User: How does this minibinder sit on its target, a ROK family protein from Bifidobacterium?

Target: LEPNASFIYLSTDVGIGGAVVRGGHVEIGDHGFGGELGHVSVELRGPVCRCGRRGCLETYAGRRAMVESAGIASGSAAARRESINELIERWRDGDVKAAAVVDKAIEAMVSAIASAINICDVDTVMLGGVWSQFGPEIASHMQGMMRRQVLGYPEVRAKVLMADVTSKPALIGSAAIGLRRFIDNPMRFVSTD

Starting design: SKKEKKAKKKLVKLMIKLLYAEVDALEFIEDGNDEKDKKKYKKKKDKVEKLYDKVMDFIENNDGVEDLLSGEKRSLLSALIVAYDIIMN

In silico complex, binder last:
Amino acid sequence: LEPNASFIYLSTDVGIGGAVVRGGHVEIGDHGFGGELGHVSVELRGPVCRCGRRGCLETYAGRRAMVESAGIASGSAAARRESINELIERWRDGDVKAAAVVDKAIEAMVSAIASAINICDVDTVMLGGVWSQFGPEIASHMQGMMRRQVLGYPEVRAKVLMADVTSKPALIGSAAIGLRRFIDNPMRFVSTD
Amino acid sequence: SKKEKKAKKKLVKLMIKLLYAEVDALEFIEDGNDEKDKKKYKKKKDKVEKLYDKVMDFIENNDGVEDLLSGEKRSLLSALIVAYDIIMN
Repeated sequence: LEPNASFIYLSTDVGIGGAVVRGGHVEIGDHGFGGELGHVSVELRGPVCRCGRRGCLETYAGRRAMVESAGIASGSAAARRESINELIERWRDGDVKAAAVVDKAIEAMVSAIASAINICDVDTVMLGGVWSQFGPEIASHMQGMMRRQVLGYPEVRAKVLMADVTSKPALIGSAAIGLRRFIDNPMRFVSTD
Repeated sequence: SKKEKKAKKKLVKLMIKLLYAEVDALEFIEDGNDEKDKKKYKKKKDKVEKLYDKVMDFIENNDGVEDLLSGEKRSLLSALIVAYDIIMN
């Protein structure tokens, strides 16, 4: 990637972390909520999200959500990072319930990402978090699924990459710039209560 | 609530510690030192990983605390998660 690259970053952890990078700069929004793709609704009548909406991407594709949906753990146990290991194991073994949960999470990811591409007109997507543990084919699978969901297709061709195979100087530079803006006055985060 | 304010403040303090560790590691990489001094780079990555684990452990043990963050603080958390993925991969 070039230092001035544009991309959407989505990382699945307990919930969904997201960022939109345009021209090498993270788009943080007027209030700091830029790139909150985890709270894009992919199902109007979907599960209640703690944010107050229904059907947020996070309720399908967050680590806790997937682990709970598969019946592996709940609450704090489902939030633990290692909880995904059992889901991945069952998924690899062909367990029907695990497959259904992962398939739904992928479907939700594709819907939310395609929406983000259509809104932001950025065609490169970096996947992080638990998705690297599901194997390299996950990215190409999602890429194929969203092909015709991108309004500009075939002129705009979504490119979905795993973060762990595309470590590039541009990503490092963008991350460093993105973080440095917070160092100038870090005490403002602590002192206001 | 008072409990919520205390939890939020603790999370933010951990986030700031992680912020400094991640910037240190990223600057080390930007200078090309990650290839030149692999032992020192591993030490920086270990520090980042340890602090990241503390942030995530706190979130995992304090259900919903991340939802209490203001927009600027949520932006910081998102940036920290992205930077972690970039540094560790």

Advisor: Binder helix 1 lies along a hydrophobic stretch of the target that includes Leu179, Phe182 and Ile183. Helix 2 and the following loop pair acidic residues with target arginines, while helix 3 reaches target Tyr9, Gly32 and Phe182. All structures and outcomes here are computed, not measured, and real binding may differ.

User: Does the first trial, Glu22→Arg, Glu60→Lys and Glu66→Asp, strengthen or weaken binding?

Advisor: It is predicted to weaken it greatly. Binder Glu60, in helix 2, originally forms salt bridges with target Arg63, Arg80 and Arg81. Loop residue Glu66 pairs with target Arg50, and Glu22 in helix 1 grazes target Leu179. The variant cannot be placed reliably. Lysine facing arginines may be repelled, but no substitution is isolated.

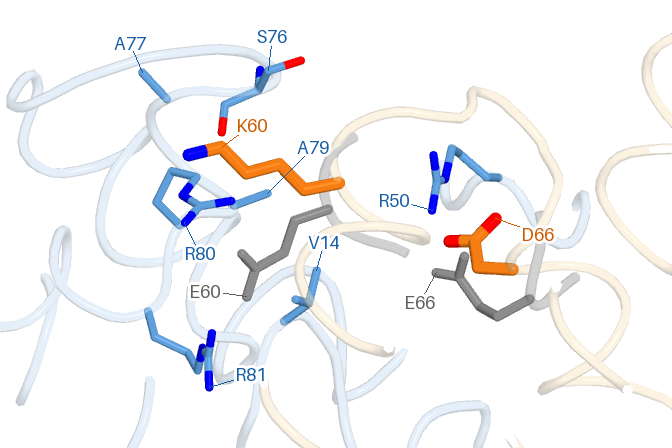
Glu60→Lys and Glu66→Asp are overlaid on the earlier pose, with old side chains gray, new ones orange, and target residues including Arg50, Arg80 and Arg81 blue. Throughout, dashed lines are the polar contacts of just the one model drawn; a bond that most other predictions lack is treated as absent in the text.

User: With Glu22→Lys, Val23→Pro and Glu60→Gln, is the complex more or less stable?

Advisor: Less stable, in the prediction, and its arrangement is uncertain. Proline could distort helix 1 where valine rests on target Leu179 and Ile183, and glutamine lacks the charge for Glu60's salt bridges. Any of the substitutions might contribute.

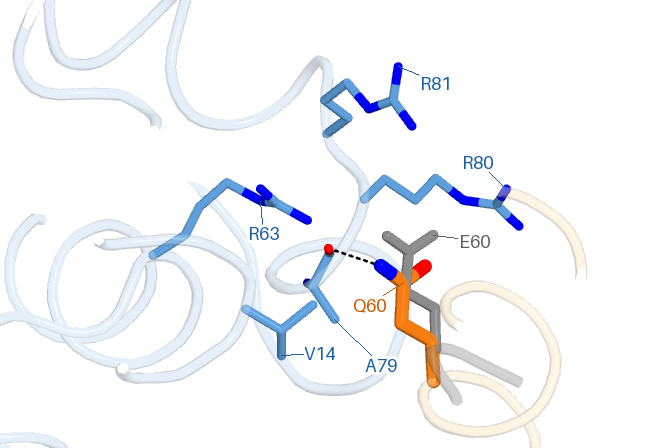
Glu60→Gln is shown with target Arg63, Arg80 and Arg81.

User: Is Ser75→Asn with Leu80→Tyr favourable?

Advisor: No, it is predicted to be unfavourable, so the starting design remains the running best. In helix 3, Ser75 sits against target Gly32 and Leu80 brushes target Leu179. Larger side chains may crowd this face, though there is no dependable pose to confirm it.

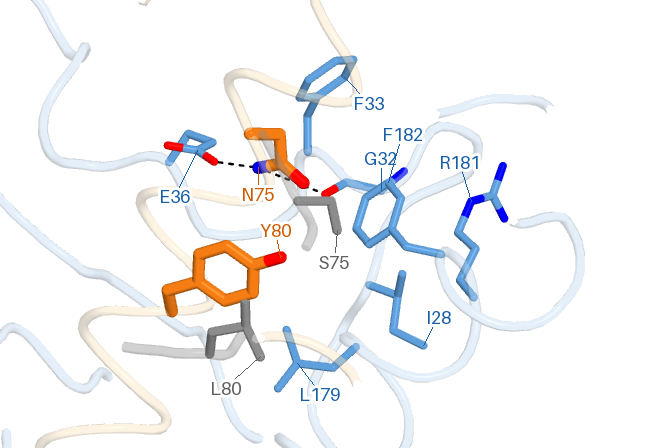
Ser75→Asn and Leu80→Tyr are shown with target Gly32, Leu179 and Phe182.

User: What does Asp67→Tyr do to binding?

Advisor: It is predicted to strengthen it, and this becomes the running best. The loop residue trades a salt bridge with target Arg50 for packing against that arginine and a hydrogen bond to target Glu58. A ring tipped with a hydroxyl can do both, which may outweigh binder Asp57 and Glu60 losing their bridges to target Arg81.

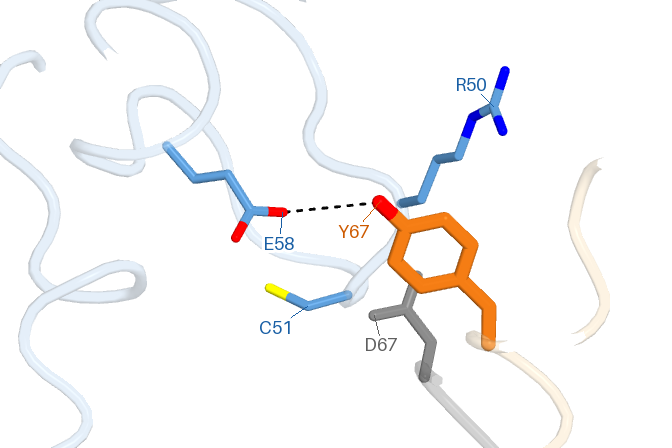
Asp67→Tyr is shown with target Arg50, Cys51 and Glu58.

User: If Glu27→Ile, Glu30→Arg and Ala83→Glu go in, how stable is the complex?

Advisor: It is expected to be less stable. Both helix 1 positions lose their salt bridges to target Arg180, and in helix 3, Glu83 brings a charge against the target's nonpolar Ala175 and Leu179. Either effect could be costly.

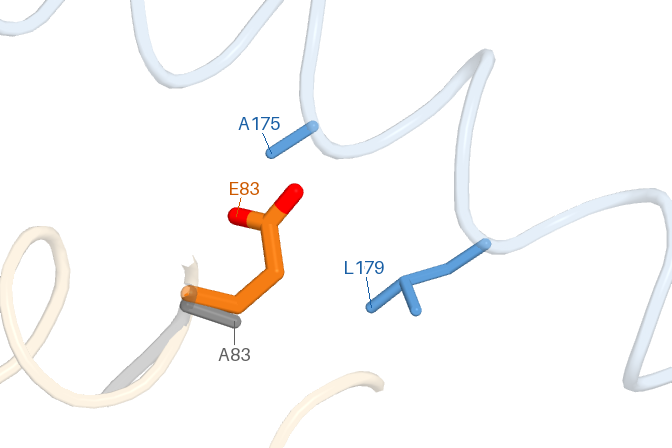
Ala83→Glu is shown with target Ala175 and Leu179.

User: Is Tyr20→Met a favourable change?

Advisor: No, it is modelled as unfavourable. This helix 1 side chain shifts from target Ile183 to Pro186. Flexible methionine perhaps covers the patch less well than a flat ring.

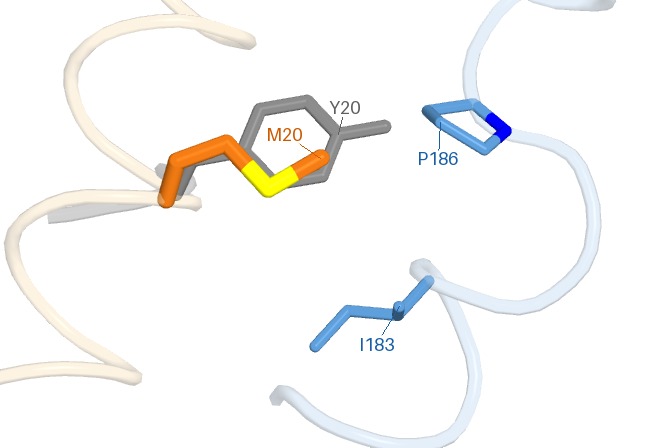
Tyr20→Met is shown with target Ile183 and Pro186.

User: Does Leu76→Ala tighten or loosen binding?

Advisor: Predicted binding loosens. Like leucine, alanine touches target Phe182 and Phe189 from helix 3, but it probably buries less of their rings. Binder Glu72 also stops packing against target Phe189.

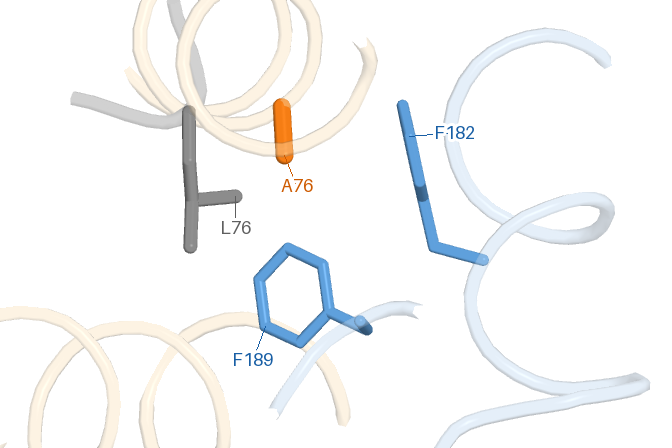
Leu76→Ala is shown with target Phe182 and Phe189.

User: How do Val12→Glu and Ala79→Leu affect the complex's stability?

Advisor: It is computed to be more stable, and both join Tyr67 in the running best. In helix 1, Val12 only skims target Phe189, whereas glutamate lies against target Phe189 and Val190 and hydrogen-bonds to Ser191. In helix 3, Ala79 hardly reaches the target, whereas leucine meets its Val26, Gly178 and Phe182, plausibly filling a hollow. The credit cannot be divided.

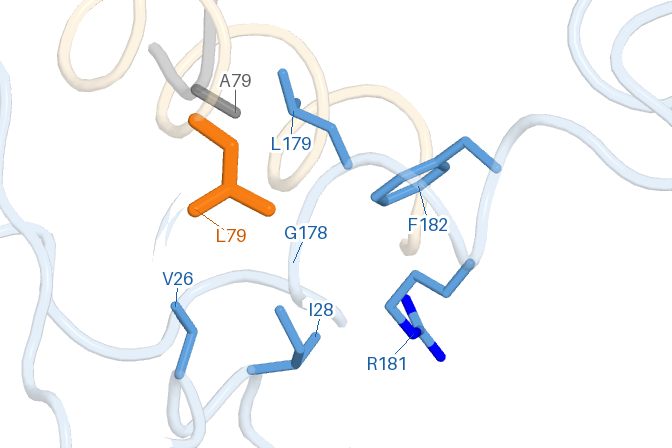
Ala79→Leu is shown with target Val26, Gly178 and Phe182.

User: Are Ile16→Val, Val23→Leu and Asp85→Ser favourable together?

Advisor: Yes, the prediction is favourable, and all are carried forward. Val16 keeps the contact with target Pro186. Position 23 goes from touching target Leu179 and Ile183 to spanning Ala176, Arg180 and Ile183. In helix 3, Ser85 retains aspartate's hydrogen bonds to target Tyr9 and the Gly129 backbone and also bonds to Ser11. Leucine's reach or serine's small, neutral hydroxyl could explain the gain.

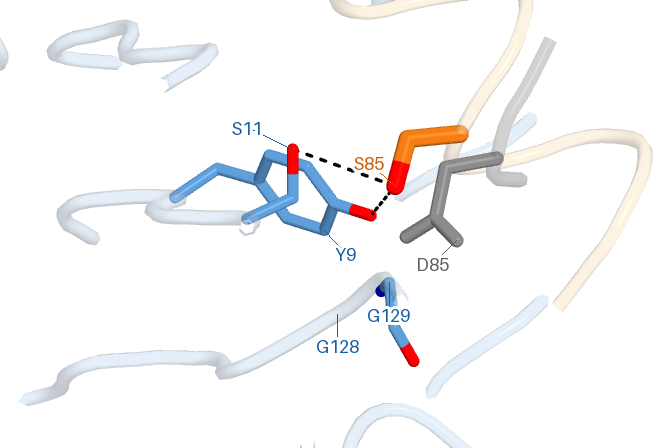
Asp85→Ser is shown with target Tyr9, Ser11 and Gly129.

User: Does Ser75→Ala strengthen or weaken binding?

Advisor: It is predicted to strengthen it, giving a new running best. Alanine stays against target Gly32 and adds target Ile28, suggesting that this spot suits a small nonpolar group.

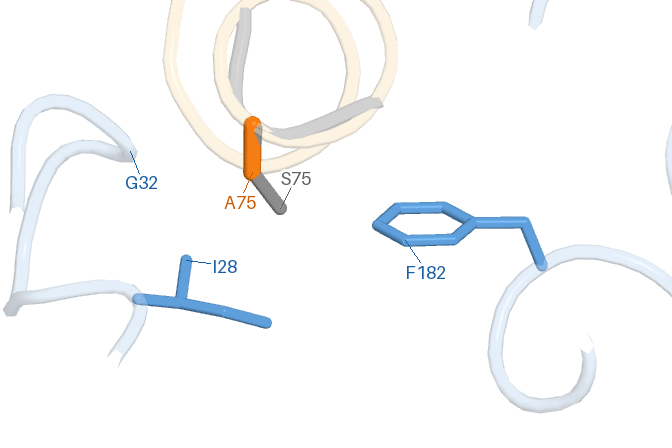
Ser75→Ala is shown with target Ile28 and Gly32.

User: Would Leu26→Ile and Asp63→Pro make the complex more or less stable?

Advisor: About equally stable, as modelled, so neither is kept. In helix 1, isoleucine covers target Ile172, Ala175 and Ala176 as leucine does. Proline gives up the loop aspartate's salt bridge to target Arg50, perhaps offset by a new hydrogen bond from binder Tyr41 to target Lys168.

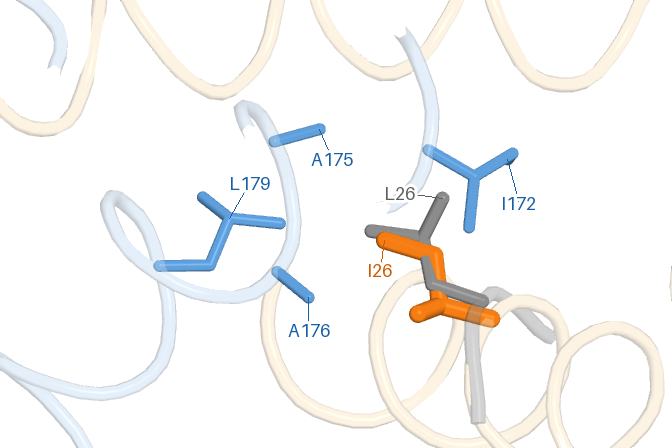
Leu26→Ile is shown with target Ile172, Ala175 and Ala176.

User: Is Leu26→Ile favourable alongside Glu35→Lys and Ser78→Asn?

Advisor: The set is predicted to be neutral, and the running best stands. Ile26 again keeps the same partners, and loop position 35 has no lasting target contact either way. In helix 3, position 78 exchanges a hydrogen bond with target Glu36 for one with the target's Gly18 backbone, possibly an even trade.

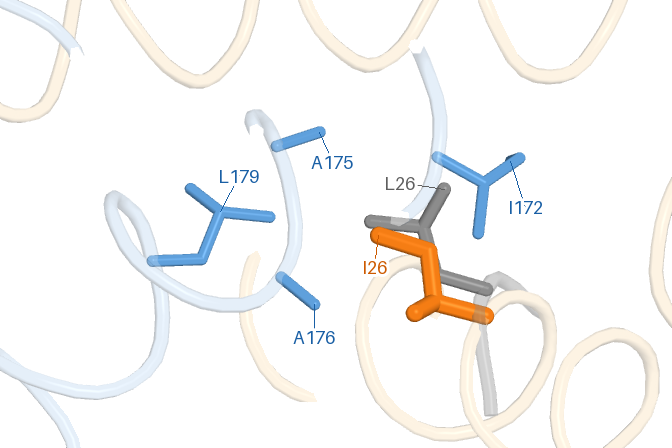
Leu26→Ile is shown with target Ile172, Ala175, Ala176 and Leu179.

User: Is binding stronger or weaker with Leu19→Ile?

Advisor: It is predicted to be far weaker. From helix 1, leucine nestles among target Leu179, Phe182 and Ile183, while isoleucine loses the first and scarcely reaches the others. Branching nearer the backbone apparently puts the same bulk where it cannot fill this site.

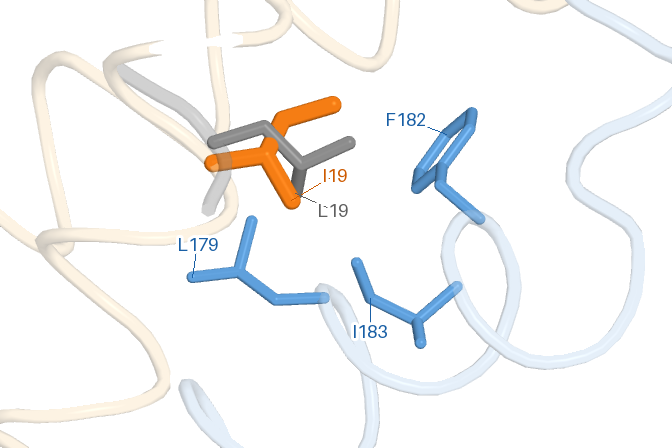
Leu19→Ile is shown with target Leu179, Phe182 and Ile183.

User: Does Lys17→Glu alter the complex's stability?

Advisor: Computed stability stays about the same, and lysine is retained. Neither side chain at this helix 1 position consistently touches the target, which probably explains why reversing the charge matters little.

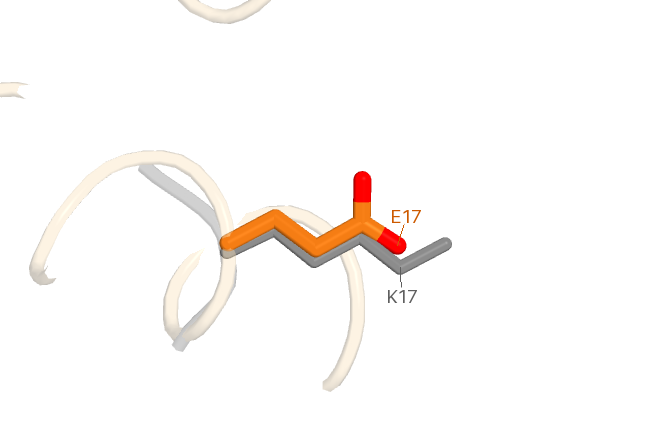
Lys17→Glu is shown with no target residue close enough to draw.

User: Is Leu19→Phe favourable?

Advisor: No, it is expected to be unfavourable, though less severely than isoleucine. The ring keeps leucine's partners and adds target Pro186, but binder Tyr20 loses target Ile183 and binder Leu23 loses target Arg180. The extra bulk may displace its neighbours.

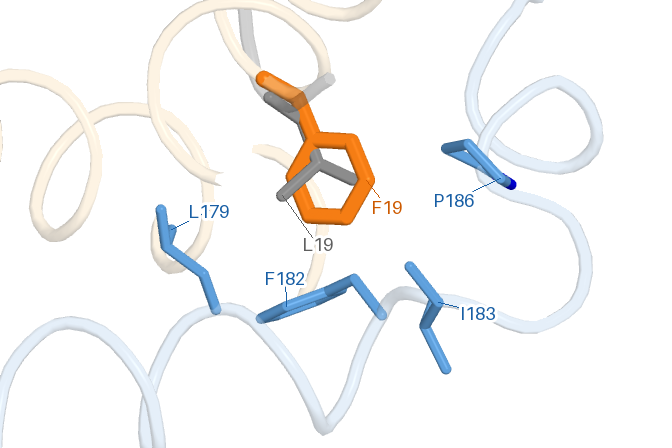
Leu19→Phe is shown with target Leu179, Phe182, Ile183 and Pro186.

User: Which design is best overall?

Advisor: The one carrying Val12→Glu, Ile16→Val, Val23→Leu, Asp67→Tyr, Ser75→Ala, Ala79→Leu and Asp85→Ser. Its predicted binding is far better than the starting design's, and its interface is modelled with confidence.

Final design: SKKEKKAKKKLEKLMVKLLYAELDALEFIEDGNDEKDKKKYKKKKDKVEKLYDKVMDFIENNDGVEYLLSGEKRALLSLLIVAYSIIMN

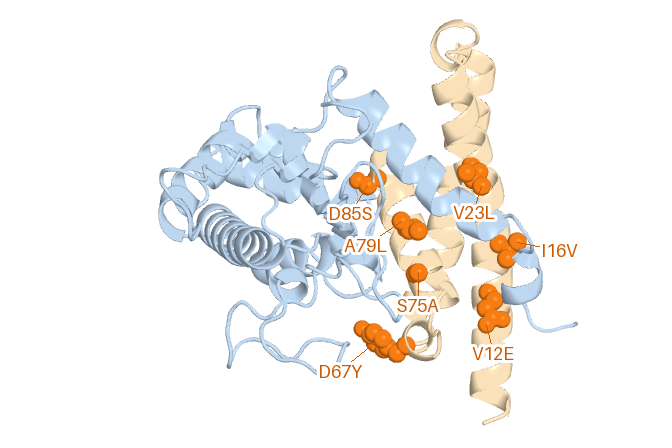
The whole final complex shows the target in pale blue and the binder in pale orange, with side chains that differ from the start as orange spheres.

User: What does this target want from a binder?

Advisor: The predictions favour closely fitted hydrophobic side chains around target Leu179, Phe182 and Ile183. Single substitutions support binder Leu19, Tyr20 and Leu76, while Leu23 and Leu79 have support only in combinations. They also favour a small nonpolar Ala75 against target Ile28 and Gly32, and an aromatic Tyr67 near target Arg50 and Cys51.

Around this core, the favoured design keeps acidic residues facing arginines: binder Glu27 and Glu30 at target Arg180, and binder Glu60 at target Arg50 and Arg64. Binder Glu12 and Ser85 supply hydrogen bonds.

Avoid reshaping or enlarging binder Leu19, shrinking Leu76, or swapping Tyr20 for methionine. On the less certain evidence of grouped substitutions, also avoid removing those acidic charges, putting proline in helix 1, or adding bulk at binder positions 75 and 80.